Mutations in an antibody Fv modelled against an Hpt domain-containing protein

The target was an Hpt domain-containing protein from Oceanospirillaceae.

Target sequence: MGSMADHFDLESFEMLKDVMEDEFDELLTVYVKDSDQRLPTLHQALHESDATQLRELAHSFKGSSSNISAAPLAELCRQVEQAARDEQLHDLDVVLSQIDVEYAQVRALIQTLL

Starting Fv, with VH and VL each numbered sequentially: VH: EVQLVESGGGLIQPGGSLRLSCVVSGFYILMYPMSWIRQAPGKGLEWVSVIKFVISTHYADSVKGRFTISRDSSQNTLYLQMNSLRAEDTAVYYCAREGPVRIAWGQGTLVTVSS VL: DIQMTQSPSPLSASVGDRVTITCQASQDISDYLNWYQQKPGKAPKLLIHDAKKLAAGVPSRFSGSGSGTDFTFTISSLQPEDIATYYCQQDYDTLLTFGGGTKVEIK

In silico complex, binder last:
């Protein structure tokens, strides 16, 4: 398990925690629930070569990951989003595997905070 | 299934206040940018306000300072607080979930501002 | 704000006619332009996204073209069910903006 600094922009993360106060734990909880449901649908969209669905799912996962300052994960999602927008789906299985690994780290770190 | 259900519209006098609600299901409201979009009778669509990310809010110039967008994640509900209402605020107000390809829309709630 | 200017408004045409609607953005928005159809009493329905990509389930008589500041939406052969108001909408900026709409009627 990596450190928080390897998977989050710590300055932004701490700012978010301060701003959210009582709602911060709920934000992290909802993020994990949403992401657990979304990740399989991202893989399914690639399997079906559904570029439009892949773009929508990647865009929203990028947005939610950025919201919690998970910058490396958000960047991987951005790559999938752009490739799907360009209809360049080859090699995205590699990027989705990287997303699986990065999300597992993000998820584990979040769970230690809850 | 994604659903957005607006409520709280009605008839109000100029200068009055009204709060609109939008209960959503099929997704977590905290995870998506959420908007209010309105349409005056016989007129086009006008974006009103958005809450992006956790805390980033933006407003159309016509409502800035009078309207406040907010959300309650525990009830999965979006709000629009409308103060100092004017006749030109008369419209159907839509709750919307933004996306790069598709906006998911509610059915709308009518607000009428009239003496 | 990015302003979107649609023309014509309104538009009358006969069944079977080719209908063309244009949209101008106040600045370069690349291809971040969508087209919506709205029938009375209903929420808008997406027809075209990214300037020219047809949304799922949308008939092929609908098409879009353009990039930058000038965009065109076309109905190749107008059908009675296409009577509606059509809106362009930019998705380039943080704030969404819509064109003023084009009401299409059968003459």

All structures, and every gain, loss or lack of change described here, were estimated by computation rather than measured.

The first variant combined VH I55L and V101D. VH Ile55 had rested against target Val19, and VH Val101 against target Thr52, Arg55 and Glu56 (hereafter, residues without a VH or VL label are the target's). It ranked far lower than the starting design, which remained the incumbent. The leucine only grazed Val19. The aspartate formed a salt bridge with Arg55 but lay close to Glu56, where repulsion may have outweighed that gain.

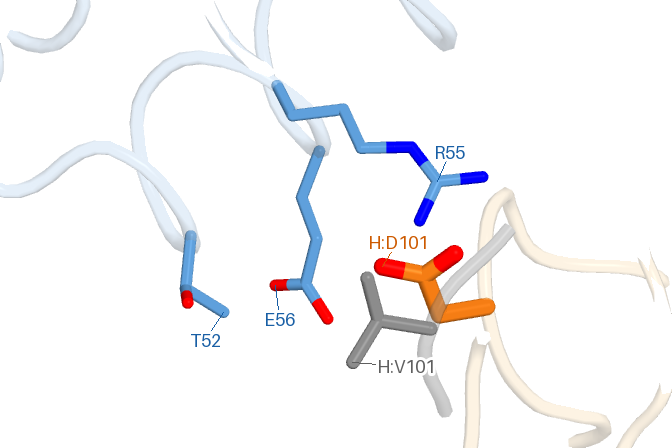
VH V101D beside Thr52, Arg55 and Glu56, with the old side chain gray, the new one orange and target residues blue. Dashes in these pictures mark polar contacts in a single prediction; the text follows the consensus of the predictions, so the two can differ.

VL D31R and Y32V replaced a salt bridge and a packing contact with Arg85. The ranking was essentially unchanged, and the incumbent stayed. The arginine found no steady partner, the valine scarcely reached the target, and VL Asp50 lost its own bridge to Arg85, suggesting that these contacts contributed little.

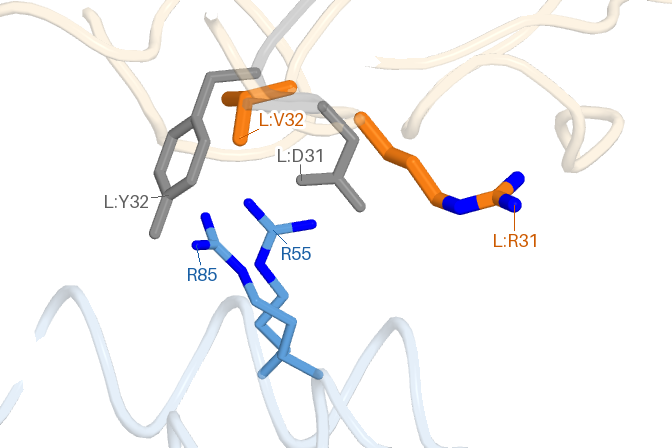
VL D31R and Y32V with Arg55 and Arg85.

VH F53S, at a residue lying against Asn67, was paired with VH I55L, beside Val19. This variant ranked higher and became the incumbent. The serine only brushed Asn67, while the leucine now met both Leu16 and Val19. Removing the ring may have let CDR-H2 settle against this hydrophobic patch. The result also pointed to V101D as the likelier liability in the first variant.

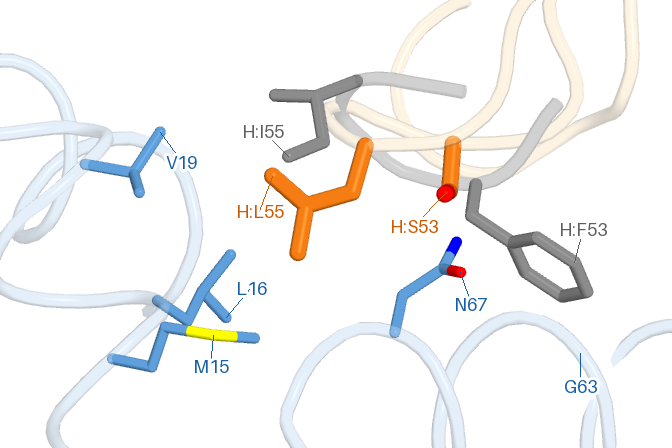
VH F53S and I55L with Met15, Leu16, Val19 and Asn67.

VH Y32Q and L55Y altered a tyrosine that hydrogen-bonded to Arg38 and touched Ser60, and the leucine on Leu16 and Val19. Predicted stability stayed about level, so neither was kept. The glutamine hydrogen-bonded to Ser60. The new tyrosine preserved the hydrophobic contacts and added hydrogen bonds to the backbone of Met15 and Leu16, possibly offsetting the lost Arg38 bond.

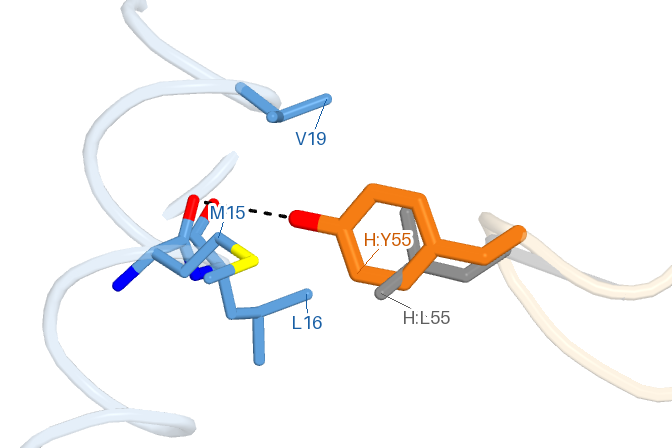
VH L55Y with Met15, Leu16 and Val19.

VH V101E was combined with VL D50S. The valine had contacted Thr52, Arg55 and Glu56, and the aspartate had bridged to Arg55 and Arg85. The pair was predicted to destabilize the complex and was discarded. The serine kept a hydrogen bond to Arg55, but the glutamate hardly met Glu56, and CDR-H3 lost backbone hydrogen bonds to both residues. Charge repulsion and the missing salt bridges could each have contributed.

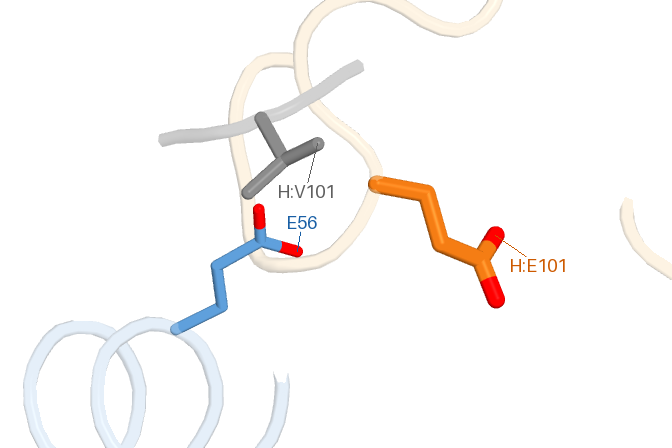
VH V101E near Glu56, with the old binder laid onto the new pose.

VH P100A changed a proline lying against Arg55, Glu56 and His59, and VL D91Y an aspartate with no steady target contact. Together they ranked higher and were carried forward. The alanine retained all three neighbors, its backbone hydrogen bond moving from Arg55 to Glu56, while the tyrosine just reached Arg55. VH Lys52 gained a backbone hydrogen bond to Asn67, and VH Val101 lost its packing. Alanine has the backbone NH that proline lacks, which may have suited this helix face, although neither mutation was isolated.

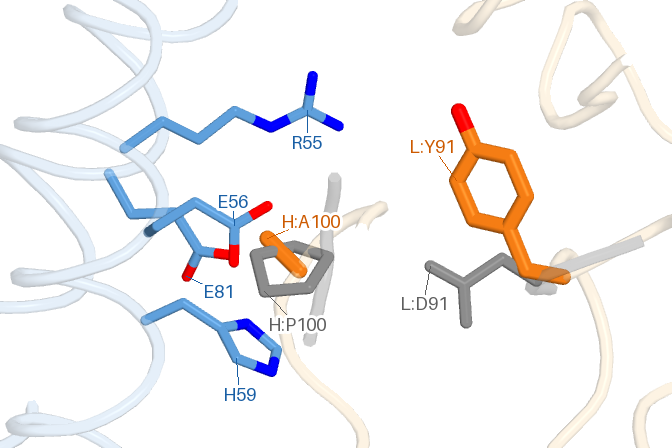
VH P100A and VL D91Y with Arg55, Glu56, His59 and Glu81.

VH K52P and L55G replaced the lysine bonded to Asn67 and the leucine touching Val19. A large destabilization was predicted, and the incumbent stood. Neither new residue held a target contact. Glycine offered nothing to the hydrophobic patch, and proline may have distorted CDR-H2.

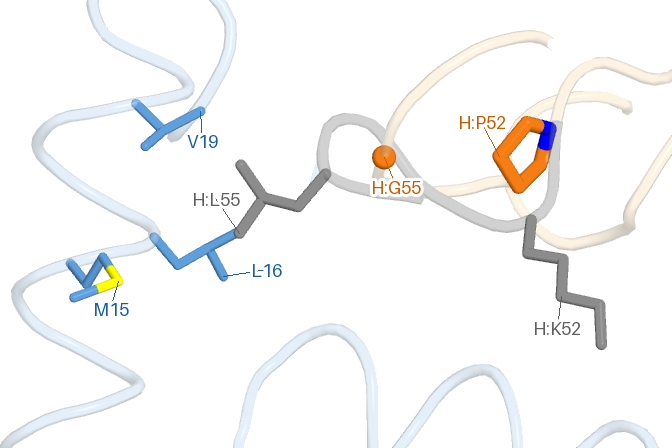
VH K52P and L55G with Met15, Leu16 and Val19.

VH V101I enlarged a residue whose backbone hydrogen-bonded to Glu56. It ranked about the same and was not adopted. The isoleucine kept that bond and added packing against Glu56, but VH Ala100 lost contact with Arg55, apparently an even exchange.

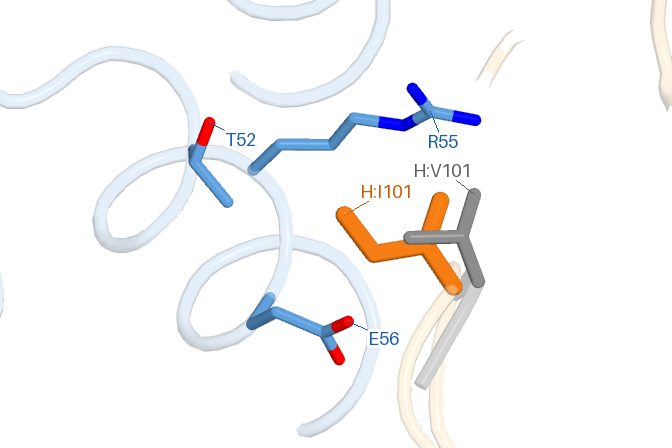
VH V101I with Thr52, Arg55 and Glu56.

VH G99R and R102M followed. The glycine had grazed Glu56 and His59, and the arginine had held Glu56 through packing and a backbone hydrogen bond. The variant fell far below the incumbent. The new arginine formed a salt bridge with Glu56, but the methionine made only marginal contact. Bulk in place of glycine may have disturbed the close approach of CDR-H3.

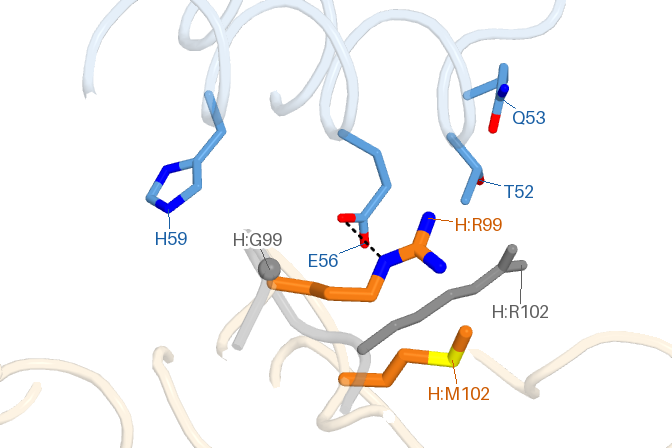
VH G99R and R102M with Thr52, Gln53, Glu56 and His59.

VL D50S and Y91W changed an aspartate bridged to Arg55 and a tyrosine at the edge of the same residue. They ranked much lower and were dropped. The tryptophan lay against Arg55 and His59, and VL Asp31 took up a bridge to Arg55, but the serine nearly lost contact and the VH Lys52 bond to Asn67 disappeared. Both variants with VL D50S had lost ground, suggesting that the aspartate mattered.

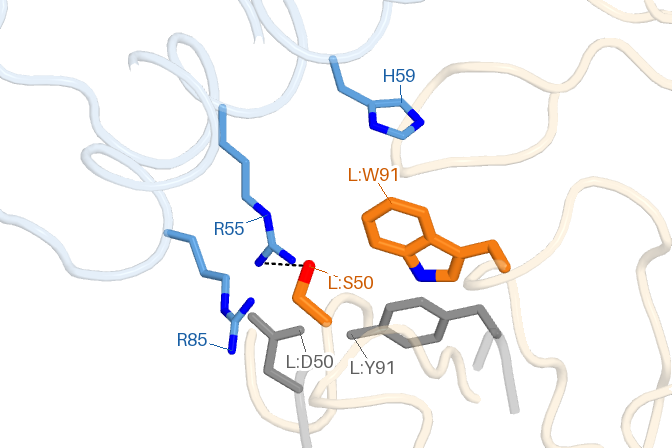
VL D50S and Y91W with Arg55, His59 and Arg85.

VH Y28S removed a ring lying across Val30, Lys33 and Asp34, while VL Y91F removed the hydroxyl from the tyrosine near Arg55. No appreciable change was predicted, and the incumbent was retained. The serine only skimmed Val30 and the phenylalanine still grazed Arg55, so neither the VH ring nor the VL hydroxyl appeared essential.

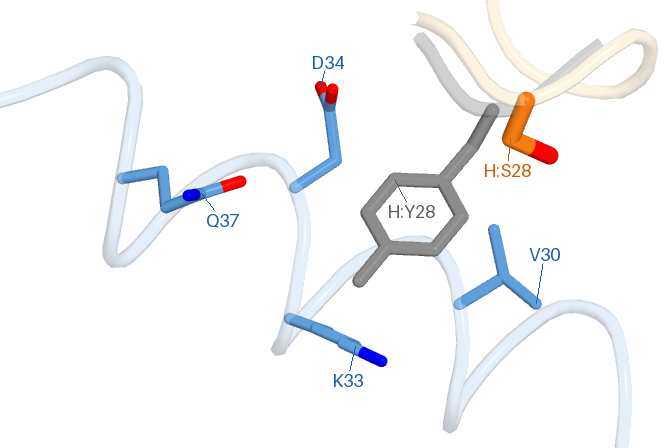
VH Y28S with Val30, Lys33, Asp34 and Gln37.

VH Y32D, at the tyrosine contacting Arg38 and Ser60, was combined with VH G99R, beside Glu56 and His59. The pair was predicted to destabilize the complex strongly and was rejected. The aspartate formed no bridge to Arg38. The arginine again paired with Glu56, but VH Ala100 lost its backbone bond to that residue, consistent with crowding of the loop.

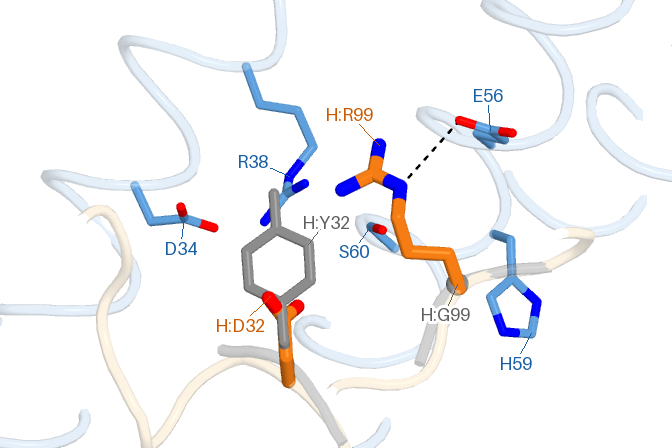
VH Y32D and G99R with Asp34, Arg38, Glu56, His59 and Ser60.

VH K52T alone replaced the lysine with the backbone hydrogen bond to Asn67. It ranked far lower, leaving the incumbent in place. The threonine made no steady contact, VH Tyr32 lost Arg38 and Ser60, and VH Leu55 lost Val19. These scattered losses suggested that the lysine helped to position the loops.

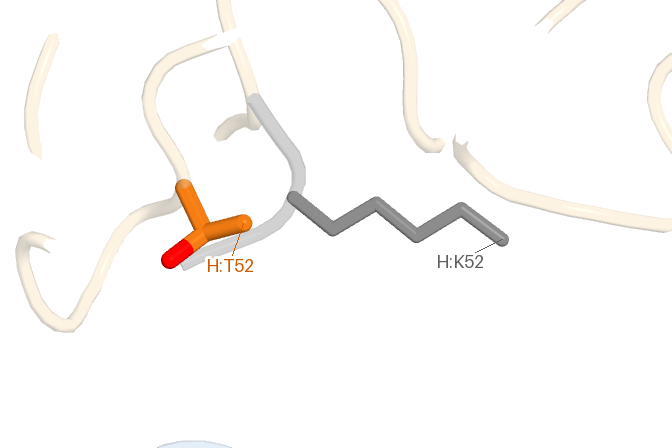
Close-up of VH K52T, with no target residue near enough to be drawn.

VH L30V shortened a leucine touching Leu27, and VL D50H replaced the aspartate bridged to Arg55. The variant ranked far lower and was set aside. Its placement on the target was too uncertain to describe contacts, so lost hydrophobic reach and lost charge pairing remained only conjectures.

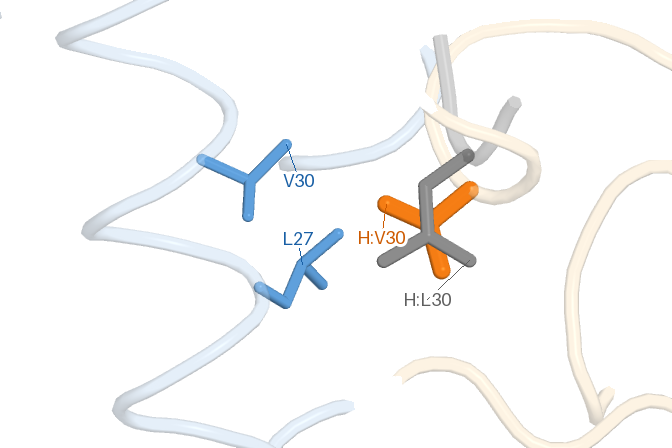
VH L30V with Leu27 and Val30.

VH Y32W enlarged the ring contacting Arg38 and Ser60, and VH A100P restored proline against Arg55, Glu56 and His59. The predicted complex was much less stable, and both were discarded. The tryptophan kept only Ser60, while the proline lost Arg55 and the backbone bond to Glu56. Either missing hydrogen bond may have contributed.

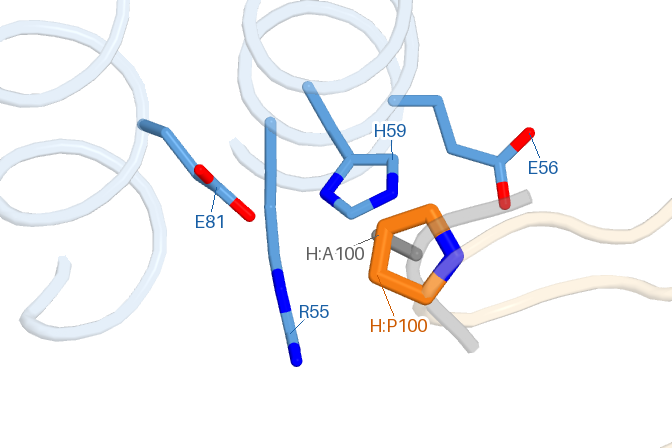
VH A100P with Arg55, Glu56, His59 and Glu81.

VH I29V trimmed a CDR-H1 residue with no steady target contact. It ranked higher and became the incumbent. The valine made no steady contact either, so the interface did not explain the gain; better packing within the loop was one possibility.

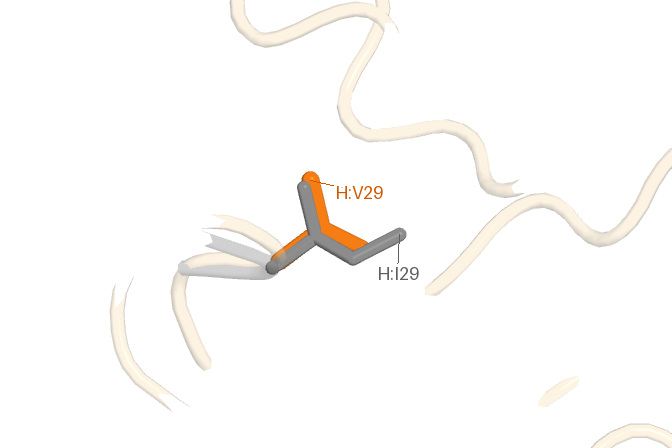
Close-up of VH I29V, with no target residue near enough to be drawn.

VH Y32F and G99H altered the tyrosine bonded to Arg38 and the glycine near Glu56 and His59. The ranking dropped sharply, and the incumbent stayed. The phenylalanine touched Arg38 and Ser60 without a hydrogen bond. The histidine bonded to Glu56, but VH Arg102 lost its backbone bond there. As with arginine, a side chain at VH position 99 seemed to cost its neighbors contacts.

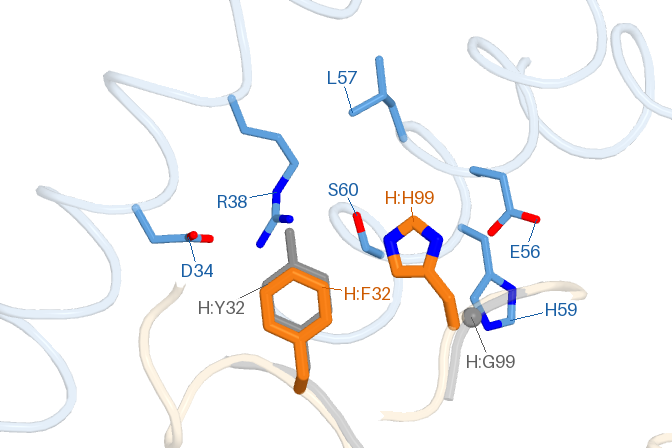
VH Y32F and G99H with Asp34, Arg38, Glu56, His59 and Ser60.

VH A100G removed the methyl group from the alanine contacting Arg55, Glu56 and His59. It was predicted to destabilize the complex and was not kept. The backbone bond to Glu56 survived but all three packing contacts vanished, implying that the methyl group filled useful space.

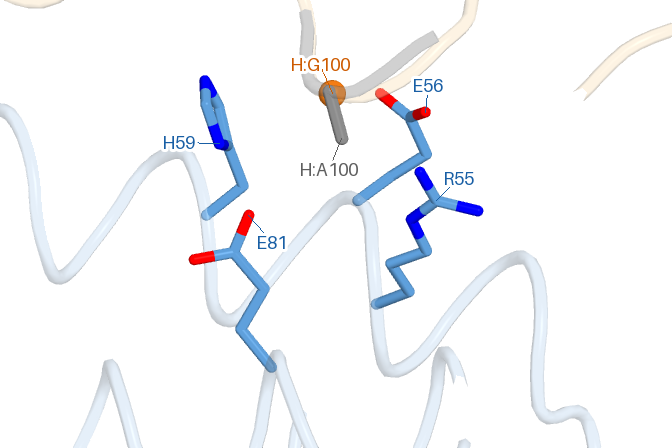
VH A100G with Arg55, Glu56, His59 and Glu81.

The best design carried VH I29V, F53S, I55L and P100A with VL D91Y. It ranked far higher than the start, and its interface was predicted with confidence.

Final Fv: VH: EVQLVESGGGLIQPGGSLRLSCVVSGFYVLMYPMSWIRQAPGKGLEWVSVIKSVLSTHYADSVKGRFTISRDSSQNTLYLQMNSLRAEDTAVYYCAREGAVRIAWGQGTLVTVSS VL: DIQMTQSPSPLSASVGDRVTITCQASQDISDYLNWYQQKPGKAPKLLIHDAKKLAAGVPSRFSGSGSGTDFTFTISSLQPEDIATYYCQQYYDTLLTFGGGTKVEIK

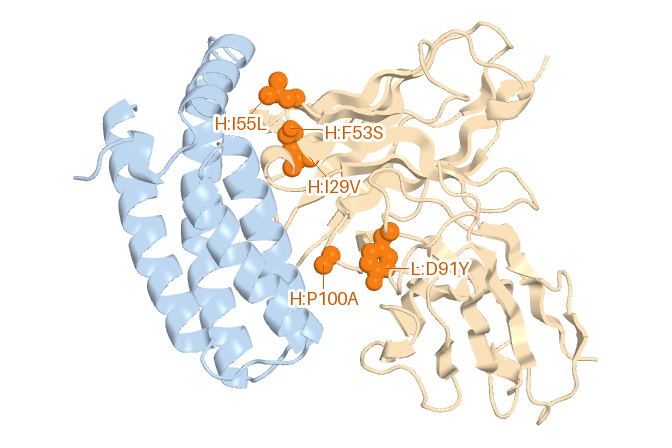
The whole final complex, with the target pale blue, the binder pale orange and side chains that differ from the start as orange spheres.

Overall, the predictions favored a compact CDR-H3 against Arg55, Glu56 and His59, with glycine at VH 99, alanine at VH 100, valine or isoleucine at VH 101, and backbone hydrogen bonds from VH 100–102 to Glu56. They favored a substantial hydrophobic side chain at VH 55 for Leu16 and Val19, alongside VH Ser53, lysine at VH 52, valine at VH 29 and an aromatic residue at VL 91. VL Asp50 opposite Arg55 and a hydrogen-bonding tyrosine at VH 32 appeared worth keeping, though glutamine was tolerated at the latter alongside VH L55Y. VH Leu30 and Met31 covered Leu27, Val30 and Tyr31, while VH 28, VL 31 and VL 32 seemed more permissive. The changes to avoid, judged mostly from paired mutations, were acids at VH 101, bulk at VH 99, glycine at VH 55 or 100, and loss of VH Lys52 or VL Asp50.